Designing a minibinder against a bacterial VOC domain-containing protein

A tyrosine on one of the target's strands marks this site, offering an aromatic surface among loops that carry acidic side chains and glycines. The target is a bacterial VOC domain-containing protein, and the binder is a helical miniprotein of 87 residues.

Target sequence: MINGIGHAALTVENMEASLHFYCDILGFEKAFEIHDDDNQPWIIYIKVGGGQFIELFYGGIHKQEEVPKRIGYDHLCLEVDDIHEIADHLKSKDWPLLVEPQQGKDLNLQCWVKDPDGNRIEFMQLSPDSPQAKAYKK

Starting binder: GYYEQYYKDPEFYKKKMKEEREKAKEEFKKRAEEEGLEYNEYSIANLAQGISNYYRYGGDFDDEEQVEAIMRHYLRNLKYEKRKREQ

The predicted pose of the binder on its target:
């Protein structure tokens, strides 16, 4: 039986920049790291709540081009209690918003940023009447 | 090439990759110091795993130009971070 998503994994260009975003800006905790077979630092785990993690892999060297509708991974969604609070927090840290808070077609509230590597990050406040909230209860 | 050697002798391939990675780490530190650039455990690990990823996905141990390009890429990241701190 599958219990859910355990983690999302990212290969990063600059680990210090990624740690700044996920830990200093977003407030997540660096939990632990994994070394490879030669005891070289390899992966840093970021604790993101709900028993889940983001894995940051060192050693990104091929940055993907930003092109519309590229096939594959689209974005990571991080659930928040208050969409305006996270938006105001990001602005206070001078982190640019890609999309200001608004209601989506799914009835949830959303706003968007990019992480240091250009990965799209959605912040989402779950609306009680949304299809997602109703599906969660099933 | 080394790819063929891997299938015949995996321990040779692993040893060679480790040797090339450690050589690259020392060269990175040397060049950063020569240019007055600060580095730390994170930037060293980024370079090391970048070199490892090059070889892991079929990079040629004899292609010094590709290794040099990766080296310059990570050194440029240090230059970029220095400029950001100075703003």
């Amino acid at each position: 039986m599958i219990n859910g998503i355990g983690h999302a994994a990212l290969t990063v260009e600059n680990m210090e920049a990624s740690l700044h975003f996920y830990c200093d800006i977003l407030g997540f905790e660096k939990a632990f790291e994994i070394h490879d077979d030669d005891n070289q630092p390899w992966i840093i785990y970021i604790k993101v709540g709900g028993g889940q993690f983001i894995e940051l892999f060192y050693g990104g060297i091929h940055k993907q081009e930003e092109v519309p509708k590229r096939i594959g991974y689209d974005h990571l969604c991080l659930e928040v209690d208050d969409i305006h609070e996270i938006a105001d927090h990001l602005k206070s840290k001078d982190w640019p918003l890609l999309v200001e808070p608004q209601q989506g077609k799914d009835l949830n509230l959303q706003c968007w940023v990019k992480d240091p590597d250009g990965n799209r990050i959605e912040f989402m406040q779950l609306s009680p009447d949304s299809p997602q909230a109703k599906a969660y209860k099933k | 090439g080394y790819y063929e050697q891997y299938y015949k002798d995996p321990e040779f391939y692993k040893k060679k990759m480790k040797e090339e990675r450690e050589k690259a780490k020392e060269e990175f530190k040397k060049r950063a110091e020569e240019e007055g650039l600060e580095y730390n455990e994170y930037s060293i690990a980024n370079l090391a795993q970048g070199i490892s990823n090059y070889y892991r996905y079929g990079g040629d141990f004899d292609d010094e130009e590709q290794v040099e390009a990766i080296m310059r890429h990570y050194l440029r990241n240090l230059k970029y971070e220095k400029r950001k701190r100075e703003q």

All structures and binding outcomes here are computational predictions, and none has been measured.

Residues belong to the binder unless marked as the target's. At the start, helix 3 lies against that tyrosine, target Tyr58. Helix 2 faces the loop bearing target Asp36, Asp38 and Gln40, while helix 4 reaches target Glu13, Asn14, Gly60 and Ile61. Each candidate is made from the running best, and its mutations carry forward only if it takes that place.

1. Problem: Met17 in helix 2 has no stable target contact, and Gly50 in helix 3 grazes target Gly59 and Ile61. What does Met17Phe+Gly50Ala do? Solution: It scores above the start and becomes the running best. Contacts at both positions hardly change. Alanine may steady the helix, though its effect cannot be separated from that of Phe17.

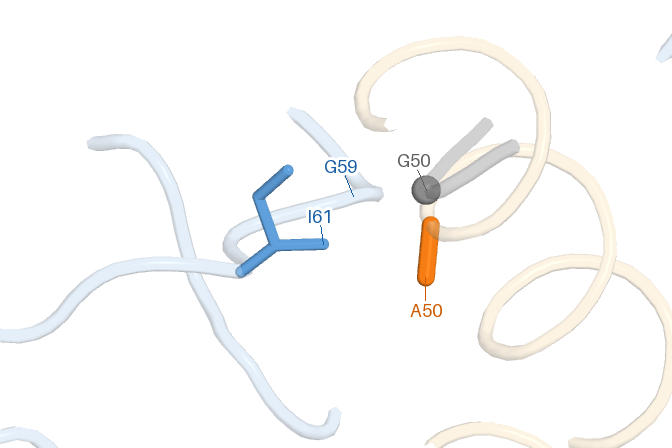
Gly50Ala beside target Gly59 and Ile61, with the old side chain gray, the new one orange and target residues blue. Here and below, any dashes link polar atoms that lie close in one sampled model; some don't hold up in repeat predictions, and the text doesn't count them.

2. Problem: Phe12 and Glu20 do not engage the target, while Asn46 in helix 3 hydrogen-bonds to target Asn14, Glu16 and the Met15 backbone. How does Phe12Leu+Glu20Lys+Asn46Asp fare? Solution: It is predicted to be helpful and is kept. Asp46 retains the backbone bond and rests against target Asn14, but drops the other bonds, so its contacts do not explain the gain.

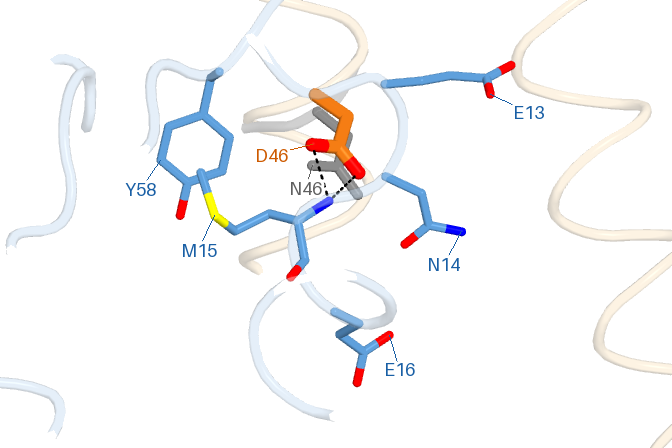
Asn46Asp with target Asn14, Met15 and Glu16.

3. Problem: Gln49 in helix 3 bonds to target Asp36 and the Pro41 backbone while touching target Gln40, Trp42 and Tyr58. Tyr74 in helix 4 bonds to the backbone of target Glu13 and Gly60. What follows from Gln49Tyr+Tyr74Phe? Solution: Predicted binding is far weaker, with no reliable placement of the binder. A ring may not fit glutamine's niche, and phenylalanine lacks tyrosine's bonding hydroxyl.

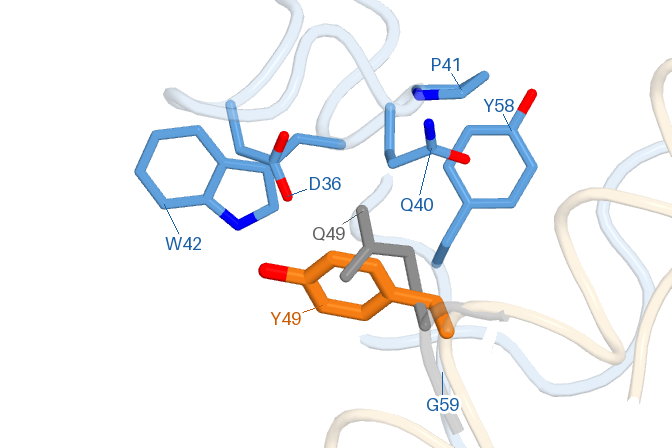
Gln49Tyr with target Asp36, Pro41, Trp42 and Tyr58.

4. Problem: Tyr42 in helix 3 touches target Glu16 and Leu19 and bonds to target Lys30. Ala50 now rests on target Gly59, and Asn77 in helix 4 brushes target Glu13. What about Tyr42Arg+Ala50Trp+Asn77Lys? Solution: It scores far below the running best. The binder's position is uncertain, but tryptophan plausibly crowds the target's glycine loop.

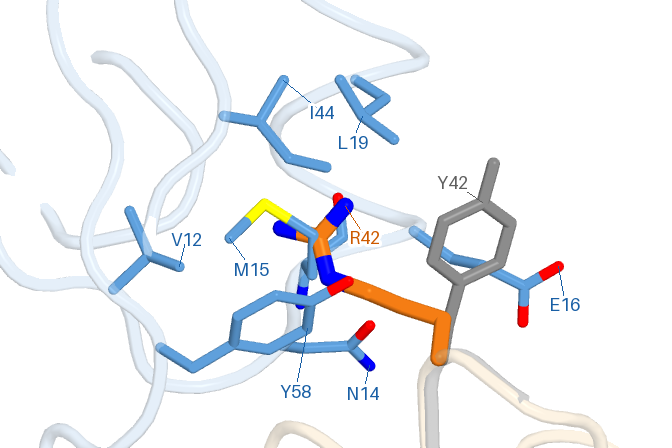
Tyr42Arg laid onto the earlier pose, near target Met15, Glu16 and Leu19.

5. Problem: Ala48 leans on target Gln40, while Gln49 and Tyr74 hold the hydrogen bonds described above. How does Ala48Thr+Gln49Leu+Tyr74Thr compare? Solution: It is expected to hurt greatly, and no dependable complex emerges. Leucine cannot reproduce glutamine's polar bonds, which is one possible cause.

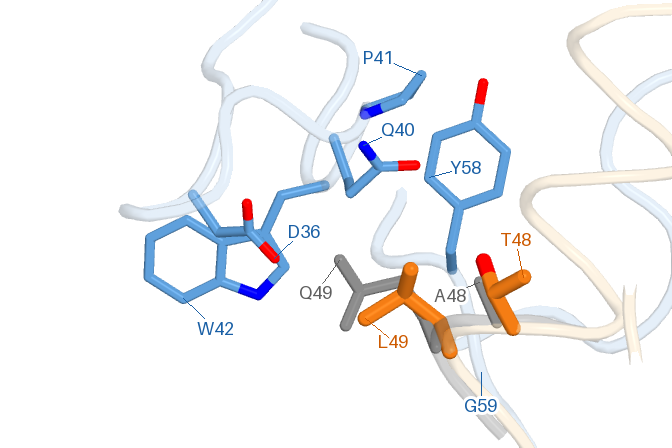
Ala48Thr+Gln49Leu with target Asp36, Gln40 and Pro41.

6. Problem: In helix 3, Tyr54 skims target Ile61 and Tyr55 has no lasting partner. Does Tyr54His+Tyr55Phe matter? Solution: The modelled interaction gets weaker. Neither new side chain holds the target, and Arg21, Ala48 and Gln49 lose their packing against target Gln40, suggesting an indirect shift in how the binder sits.

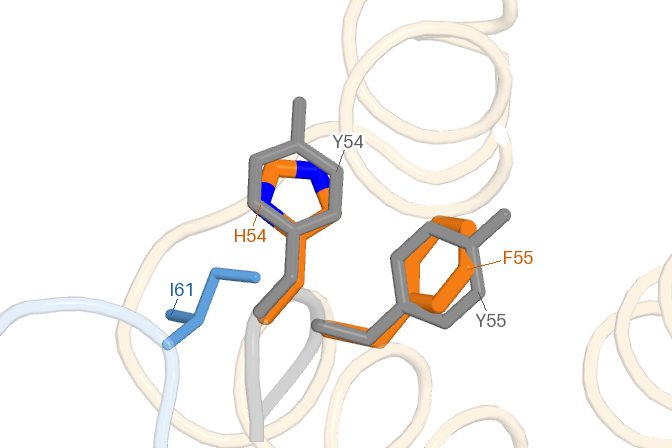
Tyr54His+Tyr55Phe with target Ile61.

7. Problem: Lys25 in helix 2 bonds to target Gln40, and Tyr42, Gln49 and Ala50 meet target Lys30, Asp36 and Gly59, respectively. What comes of Lys25Glu+Tyr42Asp+Gln49Phe+Ala50Leu? Solution: The candidate is predicted to bind far more weakly and finds no convincing pose. Added negative charge near an acidic surface and added bulk on helix 3 could both contribute.

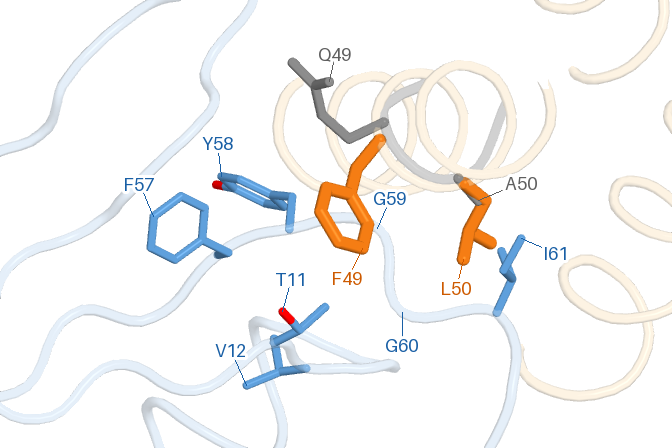
Gln49Phe+Ala50Leu laid onto the earlier pose, near target Tyr58, Gly59 and Ile61.

8. Problem: Asp46 meets target Asn14 and Met15, Ala50 touches target Gly59, and Asn77 grazes target Glu13. Where does Asp46Asn+Ala50Gly+Asn77Ala land? Solution: It scores below the running best. Asn46 keeps the backbone bond to target Met15, but Gly50 only skims the target and Ala77 has no stable contact. Lost packing may be responsible.

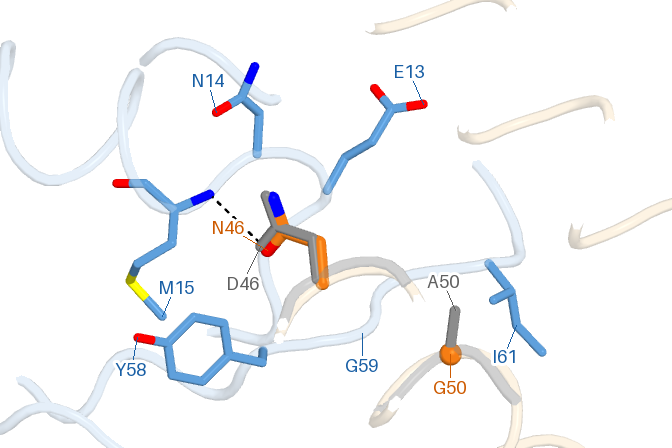
Asp46Asn+Ala50Gly with target Asn14, Met15 and Gly59.

9. Problem: Arg21 in helix 2 forms salt bridges with target Asp36 and Asp38, and Tyr42 bonds to target Lys30. What is the effect of Arg21Lys+Tyr42Arg? Solution: It is predicted to be very harmful. Lys21 bridges only to target Asp38. Arg42 pairs with target Glu16 but lies near the positive target Lys30. Lysine's narrower reach and this repulsion are both plausible costs.

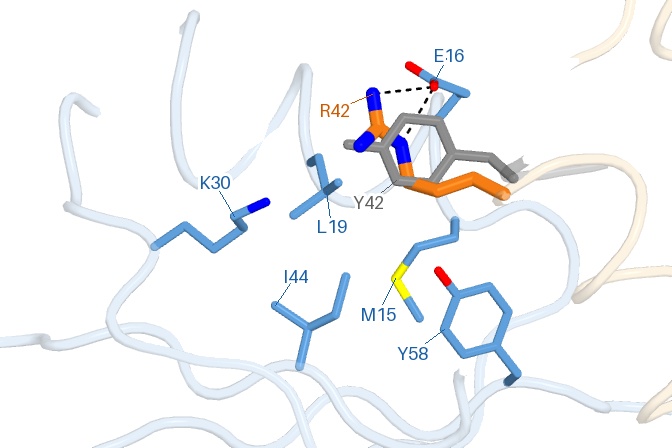
Tyr42Arg with target Glu16, Leu19 and Lys30.

10. Problem: Tyr42, Ala45 and Asp46 lie against target Leu19, Tyr58 and Asn14, respectively, and His73 in helix 4 bonds to target Glu13. How does Tyr42Glu+Ala45Asp+Asp46Glu+His73Asn perform? Solution: The modelled interaction gets much weaker, leaving no trustworthy arrangement. Clustered carboxylates probably suit neither the hydrophobic patch nor nearby target Glu16.

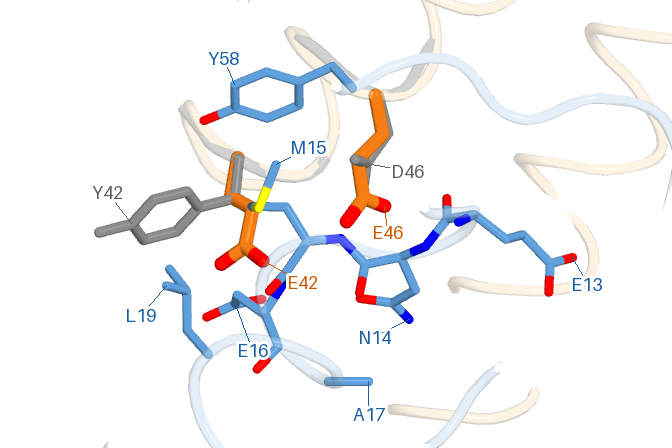
Tyr42Glu+Asp46Glu laid onto the earlier pose, near target Met15, Glu16 and Tyr58.

11. Problem: Ala45 touches target Tyr58, and Asp46 bonds to the backbone of target Met15. What happens with Ala45Ile+Asp46Leu? Solution: It scores far below the running best, without a credible pose. Leucine cannot make that bond, and isoleucine may be too bulky beside the target's ring.

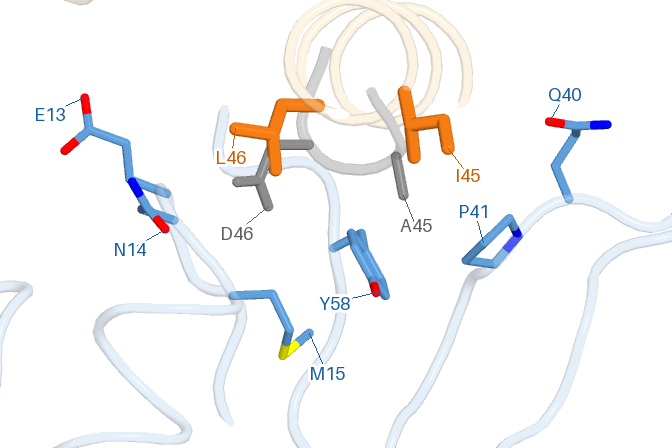
Ala45Ile+Asp46Leu with target Met15, Pro41 and Tyr58.

12. Problem: Phe17 has no stable contact, Asp46 meets target Asn14 and Met15, and Tyr54 and Asn77 graze target Ile61 and Glu13, respectively. What does Phe17Met+Asp46Asn+Tyr54Phe+Asn77Gln change? Solution: It is predicted to be harmless but no better, so it is not kept. Asn46 preserves aspartate's contacts, suggesting that either residue serves. Gln77 adds bonds to target Glu13 and Asn14 without a net gain for the candidate.

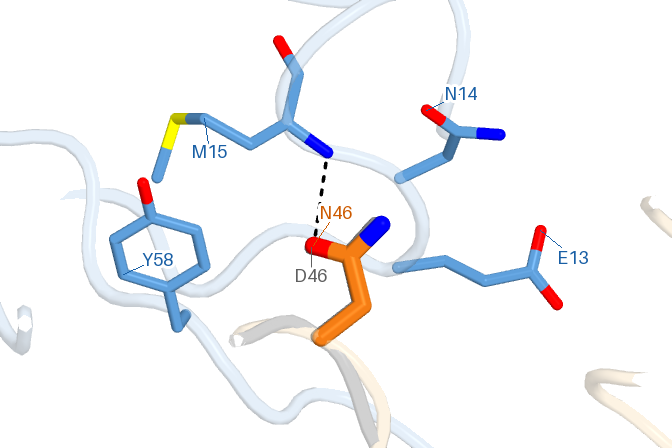
Asp46Asn with target Asn14 and Met15.

13. Problem: Gln5 in helix 1 does not engage the target, and Tyr74 bonds to the backbone of target Glu13 and Gly60. How about Gln5Leu+Tyr74Arg? Solution: The candidate is predicted to bind more tightly and becomes the running best. Leu5 has no stable contact, and Arg74 keeps only the bond to target Glu13. Positive charge near that glutamate may help, though the contacts show no clear gain.

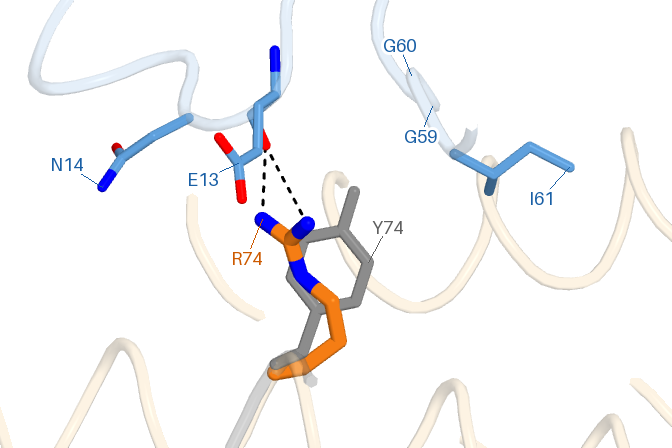
Tyr74Arg with target Glu13 and Gly60.

14. Problem: Ala48 touches target Gln40, Arg74 bonds to the backbone of target Glu13, and Tyr80 in helix 4 has no lasting partner. What results from Ala48Gly+Arg74Tyr+Tyr80Glu? Solution: It is expected to hurt. Tyr74 keeps the backbone bond, but Gly48 loses its contact, Arg21 its bridge to target Asp36, and Gln49 its packing against target Trp42. Glycine may loosen this part of helix 3.

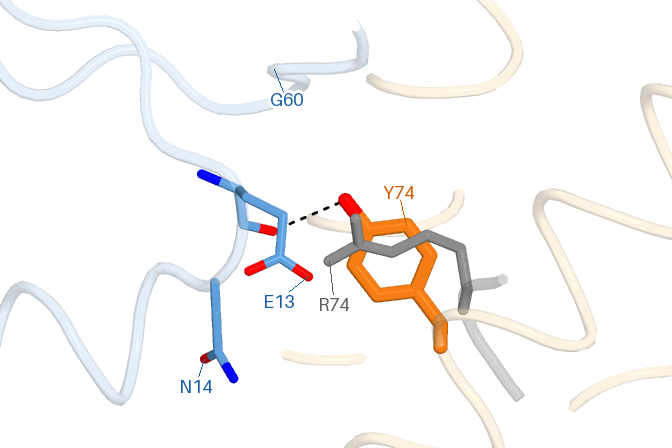
Arg74Tyr with target Glu13, Asn14 and Gly60.

15. Problem: Tyr57 in helix 3 and Lys79 in helix 4 lack stable contacts, while Arg74 bonds to target Glu13 and Asn77 just reaches it. How does Tyr57Asn+Arg74Tyr+Asn77Arg+Lys79Arg fare? Solution: The modelled interaction gets stronger, and these mutations carry forward. Arg77 forms a salt bridge and a backbone bond with target Glu13 and lies against target Asn14, while Tyr74 bonds to the backbone of target Gly60. Arg77 is a likely contributor, although no candidate isolates it.

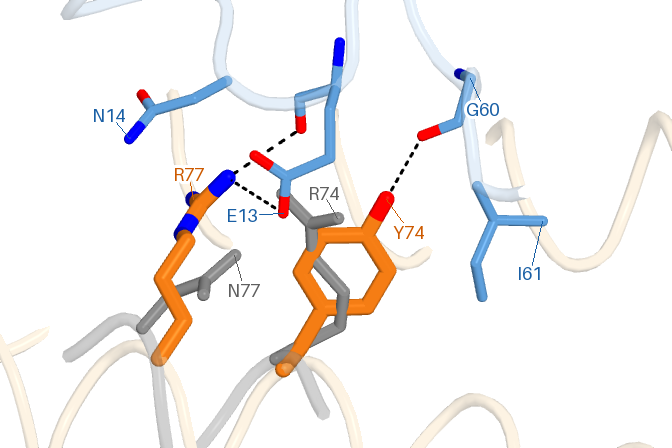
Arg74Tyr+Asn77Arg with target Glu13, Asn14 and Gly60.

16. Problem: His73 bonds to target Glu13 and touches target Ile61, and Tyr74 bonds to target Gly60. What does His73Arg+Tyr74Ile do? Solution: It scores about level with the running best, which stays. Ile74 makes no stable contact, but Arg73 forms a salt bridge with target Glu13 and takes over the backbone bond to target Gly60, perhaps compensating.

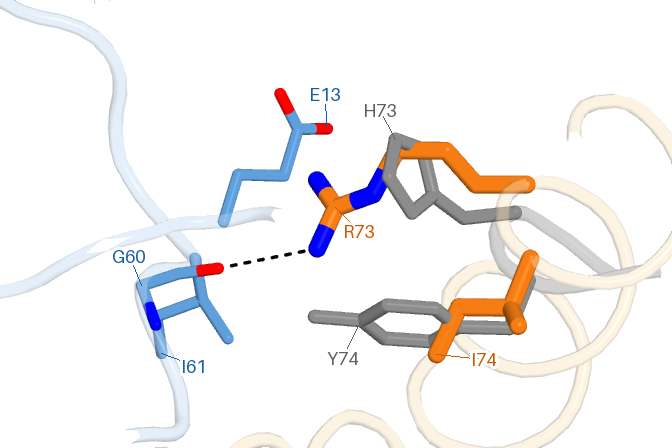
His73Arg+Tyr74Ile with target Glu13, Gly60 and Ile61.

17. Problem: Asp46 holds the backbone of target Met15, and Ala50 rests on target Gly59. Where does Asp46Thr+Ala50Leu land? Solution: Predicted binding is much weaker. Thr46 loses the backbone bond, and Leu50 touches target Gly59 and Ile61 while Ile70 loses the latter. The missing bond, crowding by leucine, or both may be responsible.

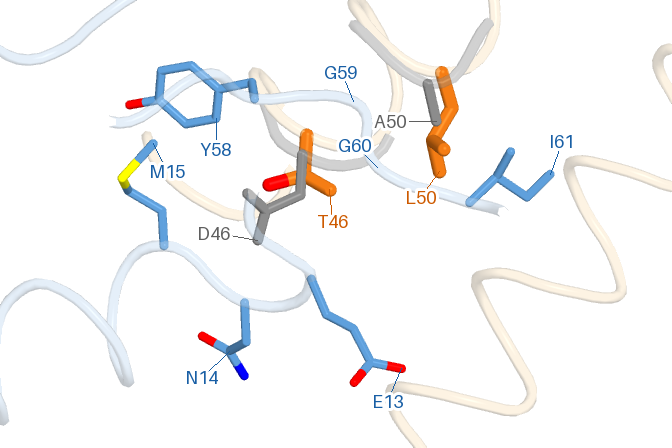
Asp46Thr+Ala50Leu with target Met15, Gly59 and Ile61.

18. Problem: Ala24 in helix 2 has no stable contact, while Asp46, Tyr74 and Arg77 bond to target Met15, Gly60 and Glu13, respectively. What follows from Ala24Tyr+Asp46Glu+Tyr74Phe+Arg77Ile? Solution: It is predicted to be strongly harmful. Glu46 keeps the backbone bond and touches more of the target, but Phe74 and Ile77 lose their polar interactions, and Arg21 releases target Asp36. The extra packing apparently cannot offset those losses, and the longer glutamate may displace the binder.

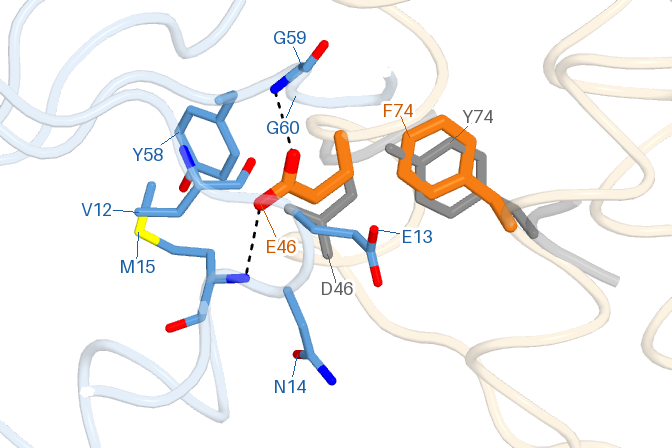
Asp46Glu+Tyr74Phe with target Glu13, Met15, Tyr58 and Gly60.

The overall best is candidate 15, which scores far above the start and has a confidently predicted interface. It carries Gln5Leu+Phe12Leu+Met17Phe+Glu20Lys+Asn46Asp+Gly50Ala+Tyr57Asn+Asn77Arg+Lys79Arg.

Final binder: GYYELYYKDPELYKKKFKEKREKAKEEFKKRAEEEGLEYNEYSIADLAQAISNYYRNGGDFDDEEQVEAIMRHYLRRLRYEKRKREQ

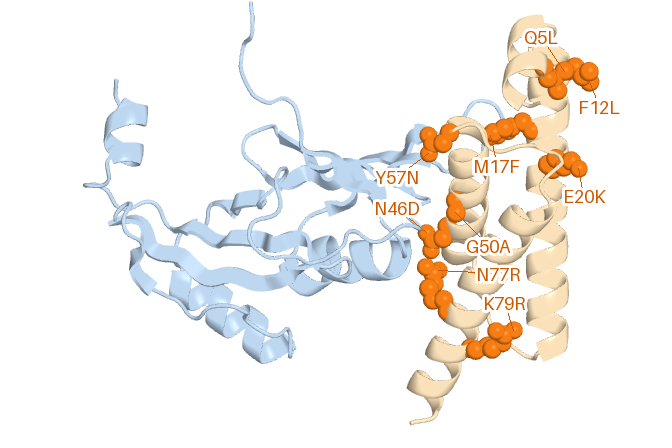
The final complex, with the target pale blue, the binder pale orange and side chains that differ from the start as orange spheres.

What does this target want from a binder? Because the mutations come in groups, preferences at single positions are inferences. Along helix 3, the predictions favor tyrosine at 42 against target Met15, Leu19 and Tyr58, aspartate or asparagine at 46 for the target Met15 backbone, and glutamine at 49 for target Asp36 and Pro41. Small alanines suit the close approaches at 45, 48 and 50.

On the flanks, the predictions favor arginines facing acids: Arg21 at target Asp36 and Asp38, Arg56 at target Asp36, and Arg77 at target Glu13. Positions 73 and 74 appear more forgiving. The predictions argue against bulk or glycine at the alanine positions, against glutamate, threonine or leucine at 46, against charge at 42, and against aromatic or hydrophobic replacements for Gln49.